# Substitutions in a minibinder against a probable molybdenum cofactor guanylyltransferase

A histidine on a short helix marked this site, its ring offering both a flat face for packing and nitrogens for hydrogen bonds. It belonged to the target, a probable molybdenum cofactor guanylyltransferase from Bacillaceae, and lay among a mixture of charged and nonpolar residues.

Target sequence: MKKFYLEDCSVRATMMKKVKGSFYMNKSKITGILLAGGESRRFGSPKAFAKLHHKFFYEYAVEALKGNVRKLVIVSHPALVEQFQNQTSVEVIQDLPEYKGNGPLAGMFTAMQKEPSDWYVVLPCDTPFVTDELVKQLITYTNDQNIDAIVPVINDRQQPLIAVYHGRVAMRIEELLNVQQFKMSHLLDACSVKFVTNQELHLQGMEFENINDKTEYQKLL

Starting binder: MSLFGRTVEERAEARVAEYESEGDLEKLEEFADVLEVLMAAARERGNDERYEVLRSLLERARARLAQ

Co-folded model of the target and the binder:
């Protein structure tokens, strides 16, 4: 049972505080979540540790996040925790035991419980072309108190794992996890979402690409 | 069309209709649980119109699941 109380006064105080300008534009209230809980491998390595131009995929995601957020956590597959801890000083966590293996929602919920914040920027570890400038553009939408999430739509495809979520969505994530529903689309349906299109984002064209093809990967080396 | 051009209510109705037409009662039952989460969200926002549409869809799904 665990109702966390509440809707308690700390949640209301956060929502009721008339901010002296810095409340919702201050990066100290934004946490970055790097999702590295997948089992997929790329090019003979776990995808977080595949390389492009001598840097690991996860390092590109860290670079995109770290100048834009107050705190950054990596939510890691259990098998990768030690490797991350040996490679980076970024805090590494894994899914809460009760939600282990339940996809991106579990990782997001775990990070939100560990690091309470007003907003969260979510990135996967396999999009090395996402830039700090793209993240900065998405963060500009967090000044709207009436939305729960900022989600790009690129070529008619929603990008819910390269996106920004208000901390209040944690309750909806928990509800979905407790009924074994793990699709991100269900979370978005439970949220007030600002969808941001190609026209609203000033993109270079590859920011949302994954590298899944060995031939394509070799061309980029 | 992707999901972002339709309302939550329209997407929910489409999913219920799809599972009904396919006879996929397992998916329909799973989606009934999702409908309860969506209803709680609509209620929290004071969106009474959305809440009532979703409740009607949930009743429809439950009726089909019961026979």
């Amino acid at each position: 049972m665990k109702k966390f109380y509440l809707e308690d006064c700390s949640v209301r105080a956060t929502m009721m505080k008339k901010v002296k300008g810095s409340f919702y534009m201050n990066k100290s209230k934004i946490t970055g979540i790097l999702l590295a809980g997948g089992e997929s491998r790329r090019f003979g390595s776990p995808k977080a540790f595949a390389k492009l131009h001598h840097k690991f995929f996860y390092e590109y995601a860290v670079e995109a996040l770290k100048g834009n957020v107050r705190k950054l956590v990596i939510v890691s597959h259990p098998a990768l925790v030690e490797q991350f801890q040996n490679q980076t000083s970024v805090e590494v966590i894994q899914d809460l035991p009760e939600y282990k293996g339940n996809g991106p929602l579990a990782g997001m919920f775990t990070a939100m419980q560990k690091e309470p914040s007003d907003w969260y920027v979510v990135l996967p570890c396999d999009t090395p072309f996402v830039t700090d400038e793209l993240v900065k553009q998405l963060i500009t939408y967090t000044n709207d108190q009436n939305i729960d999430a900022i989600v790009p739509v690129i070529n008619d495809r929603q990008q819910p794992l390269i996106a920004v979520y208000h901390g209040r969505v944690a309750m909806r994530i928990e509800e979905l996890l407790n009924v074994q529903q793990f699709k991100m689309s269900h979370l978005l349906d439970a949220c007030s979402v600002k969808f941001v299109t190609n026209q609203e984002l000033h993109l270079q064209g590859m920011e949302f690409e994954n590298i899944n093809d060995k031939t394509e990967y070799q061309k980029l080396l | 069309m992707s999901l972002f051009g339709r309302t939550v209510e329209e997407r929910a109705e489409a999913r219920v209709a799809e599972y009904e037409s396919e006879g996929d009662l397992e998916k329909l039952e799973e989606f009934a649980d999702v409908l309860e989460v969506l209803m709680a969200a609509a209620r929290e926002r004071g969106n009474d119109e959305r809440y009532e549409v979703l409740r009607s869809l949930l009743e429809r799904a439950r009726a089909r699941l019961a026979q």

All structures and binding outcomes here were computed, with no affinity measurements behind them.

The binder had 67 residues, so every three-digit position belongs to the target. Its second helix laid Phe31, Val34, Val37, Leu38 and Ala41 across a surface that included Arg172, Leu176, His186 and Ala190. Its first helix reached Asp189, and Phe4, in the preceding loop, rested on Val153 and Phe195. Each mutant was compared with the parent sequence, the best design up to that point.

## The second helix and its neighbors

F31Y/D33N was predicted to improve binding, and both substitutions entered the parent sequence. Tyr31 lay against the target's His186 as Phe31 had, and Asn33 kept the contact with Val179. Adding a hydroxyl near a histidine or removing a charge beside a valine may have helped, but the unchanged contacts did not single out either.

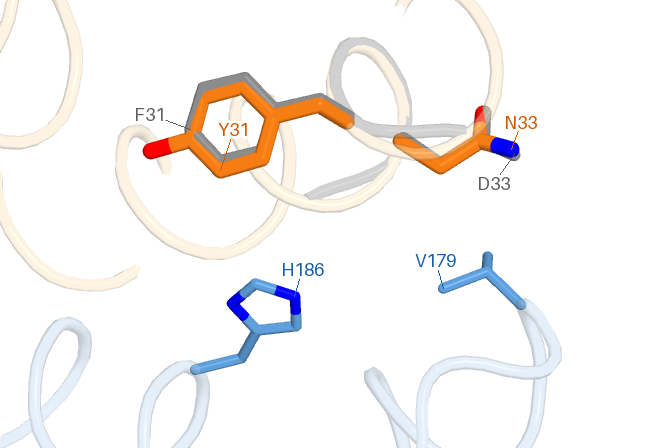
F31Y/D33N beside Val179 and His186, with old side chains in gray, new ones in orange and target residues in blue. Each close-up shows one of several predicted models, with close polar atoms joined by dashes; the text follows the consensus of the predictions, so the two can differ.

V8S/R45Q was computed to be strongly unfavorable. The binder's Arg45 had formed a salt bridge with Asp148, hydrogen-bonded to the Ala190 backbone and leaned on Cys191, whereas Gln45 only grazed Arg172. In the first helix, Ser8 kept little of the valine's packing against Asp189. The binder shifted, losing the Arg15 hydrogen bond to His186 and the Ala41 contact with Ala190, and bringing Glu44 near the like-charged Glu175. Either substitution could have prompted the move.

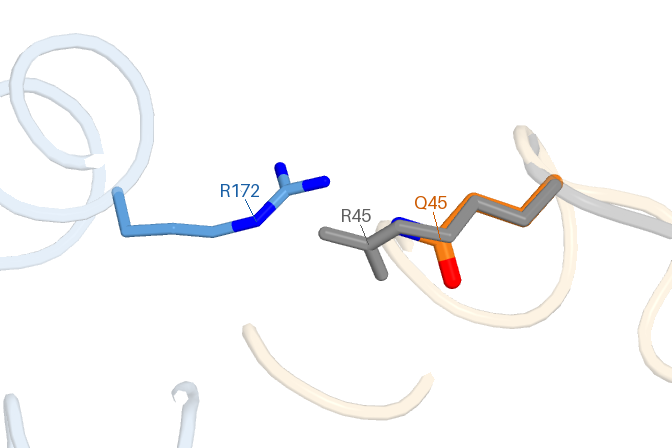
R45Q near the target's Arg172, with the old binder laid onto the new pose.

For V37S/A40L, binding was predicted to diminish sharply, and no reliable bound arrangement emerged. Val37 had sat against the target's Glu175 and Leu176, while Ala40 had only brushed Arg172. A small polar serine probably filled the valine's place poorly, although the larger leucine may also have interfered.

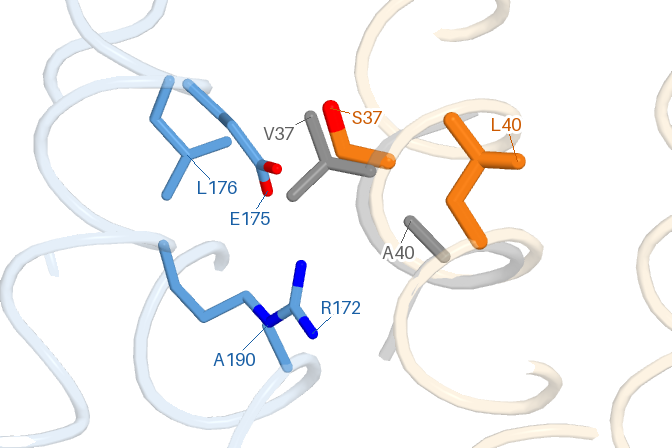
V37S/A40L laid onto the earlier pose, with the target's Arg172, Glu175, Leu176 and Ala190.

L38A, in the middle of the second helix, was predicted to be harmful. Leu38 had covered Asp189 and Ala190, but alanine reached only Ala190. New hydrogen bonds ran from Arg11 to the backbones of Leu188 and Cys191, and from Tyr31 to Asp189. These apparently did not offset the losses, which also included Val8 against Asp189, Val34 against Gln181 and the Arg15 hydrogen bond to His186.

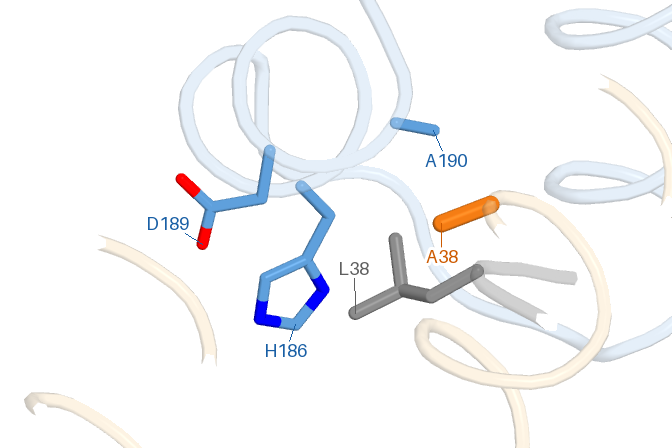
L38A with the target's His186, Asp189 and Ala190.

V34H/A41W was predicted to impair binding severely, and the binder could no longer be placed with confidence. Val34 had fitted against Gln181 and His186, and Ala41 against Arg172 and Ala190. Both were replaced by larger rings, which suggested crowding at one or both positions.

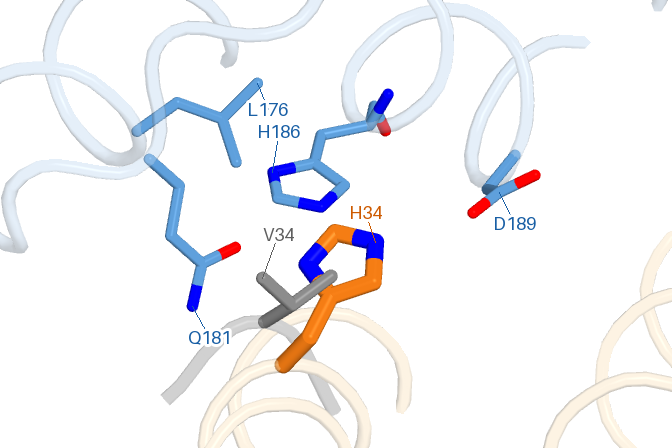
V34H with the target's Leu176, Gln181, His186 and Asp189.

## Around the target's Arg172

E44A/R45A was predicted to be harmless but no improvement, so the parent sequence stood. The alanines removed two salt bridges, Glu44 with Arg172 and Arg45 with Asp148. Ala44 kept only a glancing contact, and Ala45 had no consistent partner. Salt bridges at an interface edge compete with water and often contribute little. The result also suggested that losing Arg45 did not by itself explain V8S/R45Q.

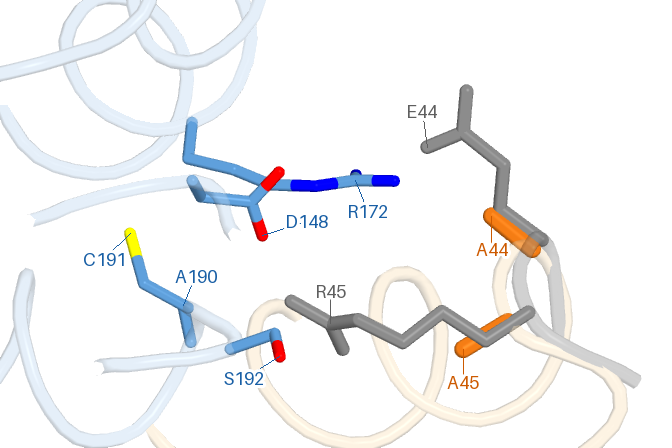
E44A/R45A with the target's Asp148, Arg172, Ala190, Cys191 and Ser192.

One turn back along the helix, A41R was computed to be highly unfavorable, yielding no dependable model of the complex. The alanine methyl had been tucked against Arg172 and Ala190. Arginine probably needed more room than was available, and would have brought a positive charge next to the target's own.

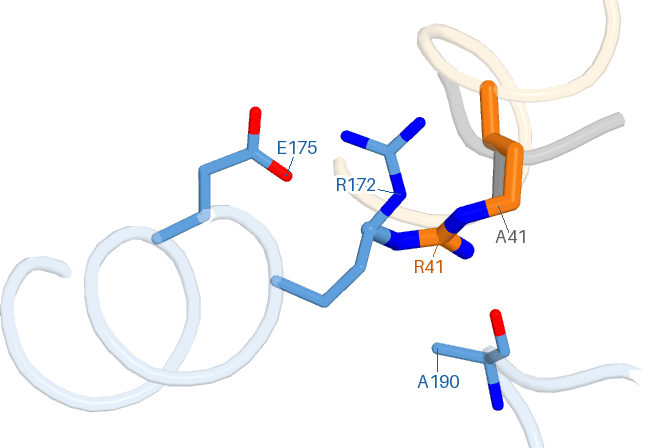
A41R with the target's Arg172, Glu175 and Ala190.

E44D was predicted to boost binding and joined F31Y/D33N in the parent sequence. Asp44 kept the salt bridge with Arg172, while elsewhere the Arg15 hydrogen bond to His186 disappeared. A shorter side chain may give up less freedom in forming the same ion pair, but the contacts alone did not explain the gain.

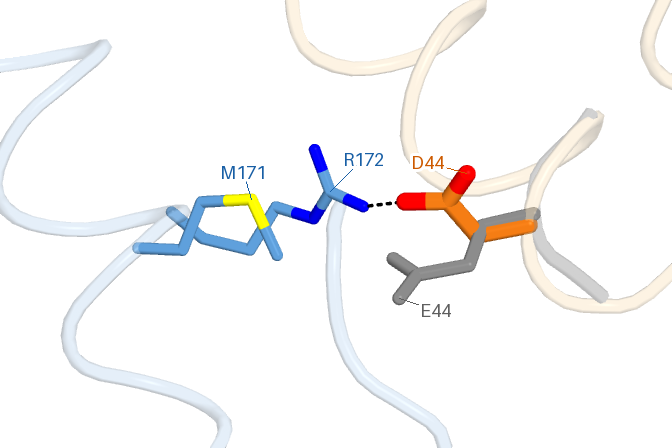
E44D with the target's Met171 and Arg172.

## The edge near the target's Gln181

Early in the second helix, E30L was predicted to diminish binding greatly. Glutamate and leucine alike only skimmed Gln181, yet Tyr31 lost its packing on His186 and the binder's Arg15 came near the positive Lys183. Glu30 may have mattered indirectly, by balancing nearby charge or helping to position its neighbors.

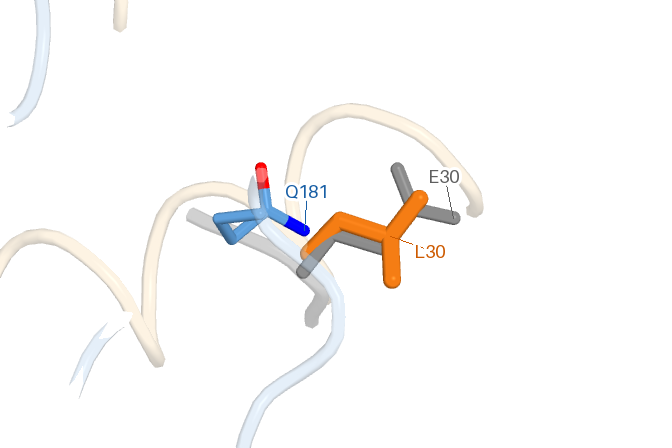
E30L beside the target's Gln181.

R11M/E30R was predicted to be very harmful, leaving the binder's placement uncertain. Methionine could not reproduce the salt bridge from Arg11 to Asp189, and arginine reversed the charge at position 30. The outcome fitted a preference for glutamate there, although the lost bridge could equally have contributed.

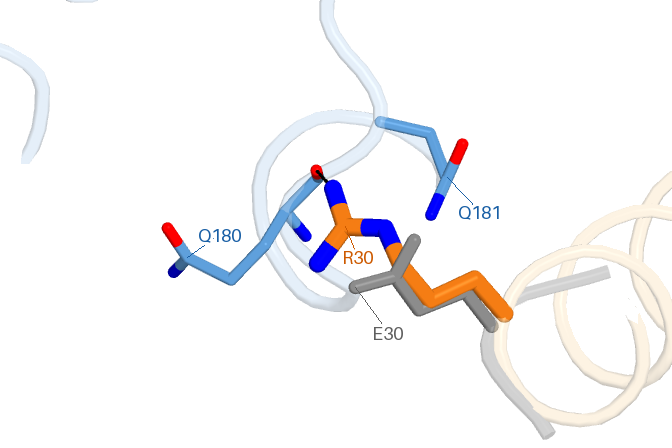
E30R with the target's Gln180 and Gln181.

## The patch at the target's Ala190 and the outlying positions

L38A/D48E was computed to be neutral and was not kept. Ala38 again reached only Ala190, and Arg11 and Tyr31 gained the same hydrogen bonds as before. Packing was lost between Val8 and Asp189, Val34 and Gln181, and Ala41 and Ala190. Position 48, in the third helix, made no lasting target contact with either acid.

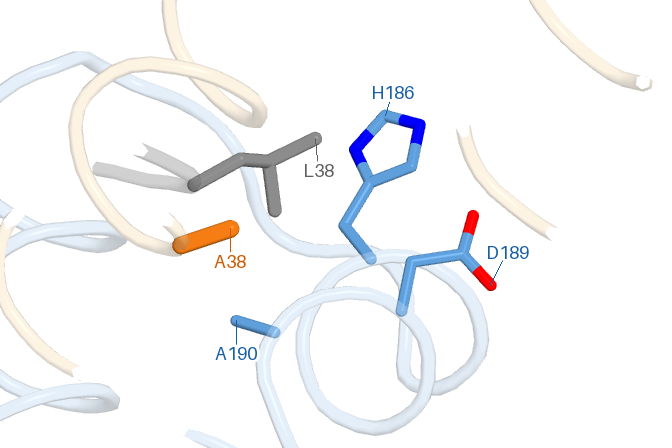
L38A beside the target's His186, Asp189 and Ala190.

F4L/A40L was predicted to impair binding. The ring of Phe4 had rested on Phe195 in a target strand, whereas Leu4 found no steady partner. Leu40 only brushed Arg172 and Glu175, gaining little from its extra bulk. The cost could have come from either position.

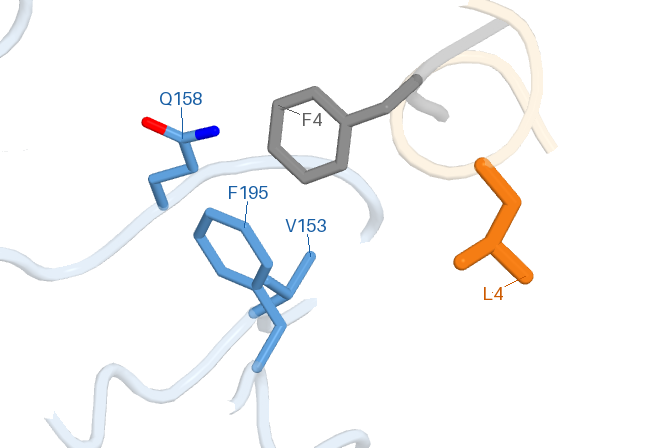
F4L with the target's Val153, Gln158 and Phe195.

With F4R/L38A, predicted binding was about unchanged, and the parent sequence was retained. Arg4 scarcely reached Phe195, and the exchange of packing for hydrogen bonds seen with L38A/D48E recurred. The aromatic ring thus seemed dispensable, at least alongside Ala38. This cast some suspicion on A40L in the preceding mutant, without isolating it.

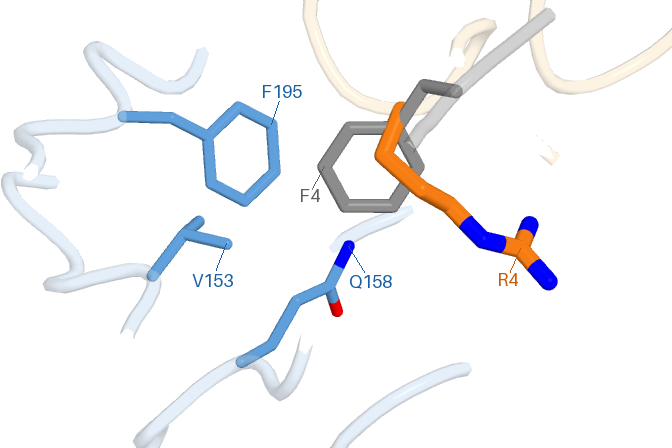
F4R with the target's Val153, Gln158 and Phe195.

L38A alone, now in the parent sequence containing Asp44, was predicted to be harmless and was not adopted. Its contacts changed as in the two double mutants that contained it, suggesting that D48E and F4R had added little. Its earlier cost may have involved the Arg15 hydrogen bond to His186, which this parent already lacked. The effect of a substitution evidently depended on the sequence that received it.

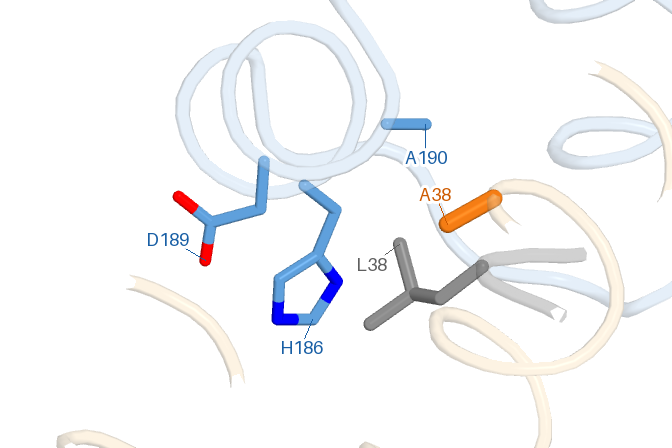
L38A and the target residues His186, Asp189 and Ala190.

At the same position, L38K was computed to be strongly unfavorable, and no convincing complex formed. Lysine might have seemed a natural partner for Asp189, but leucine had lain directly against that residue and Ala190. Since alanine was accepted, the likelier problem was fitting a long, charged side chain into a spot shielded from water.

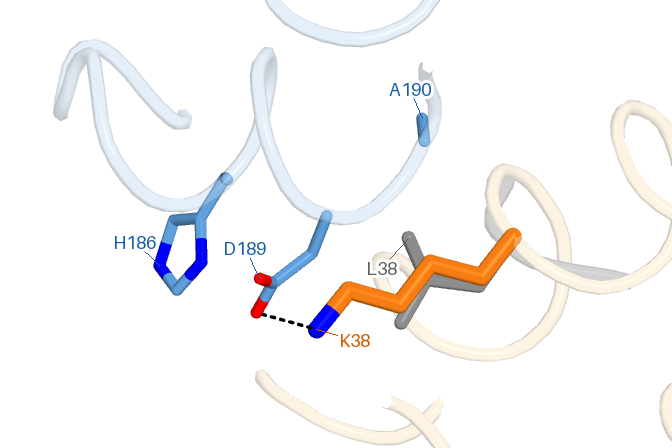
L38K with the target's His186, Asp189 and Ala190.

A41D was predicted to impair binding heavily. Asp41 preserved the packing against Arg172 and Ala190 and even added a salt bridge to Arg172, so the contacts did not account for the result. Stripping water from a carboxylate may have cost more than the ion pair returned. Together with the arginine and tryptophan mutants, this pointed to a tight space suited to a small, uncharged residue.

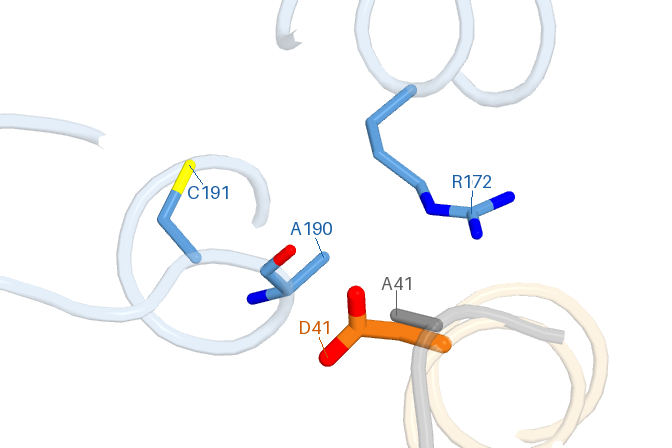
A41D with the target's Arg172, Ala190 and Cys191.

D48E on its own was predicted to be harmless, with no gain to carry forward. Neither aspartate nor glutamate consistently touched the target from the third helix, so the added methylene presumably changed little.

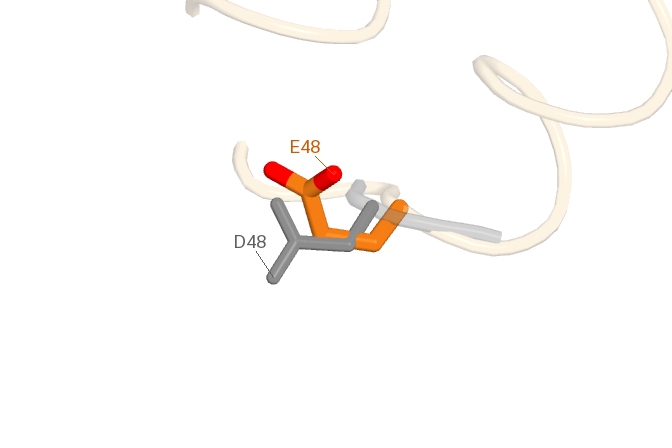
D48E, with no target residue close enough to be drawn.

## The interface as a whole

The best design carried F31Y/D33N/E44D. It was predicted to bind far better than the starting binder, and its interface was modelled with confidence.

Final binder: MSLFGRTVEERAEARVAEYESEGDLEKLEEYANVLEVLMAAARDRGNDERYEVLRSLLERARARLAQ

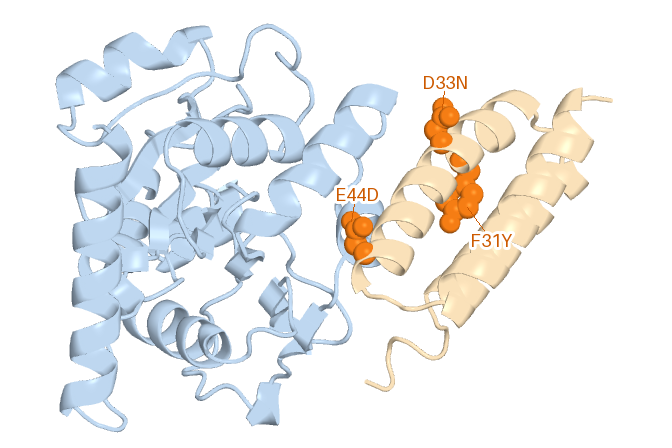
The final complex, with the target in pale blue, the binder in pale orange and the side chains that differ from the start as orange spheres.

The predictions favored a compact, nonpolar face on the binder's second helix: Val34 against Gln181 and His186, Val37 against Glu175 and Leu176, Leu38 against Asp189 and Ala190, and Ala41 against Arg172 and Ala190. Alanine could stand in at position 38, but only in the background containing Asp44.

Around that face, they favored Tyr31 on His186 together with Asn33 on Val179, a short acid at position 44 to pair with Arg172, and glutamate at position 30. Arg11 and Arg15 in the first helix both formed salt bridges with Asp189 in the final model. Phe4 and Arg45 also made contacts, but each could be replaced in one double mutant without a predicted cost.

The clearest things to avoid were a charge of either sign at position 41, lysine at 38 and leucine at 30. Evidence against histidine at 34, serine at 8 or 37, leucine at 40 and the loss of Arg11 came only from paired substitutions. Overall, the predictions favored keeping charged side chains at the rim and modest nonpolar ones at the center.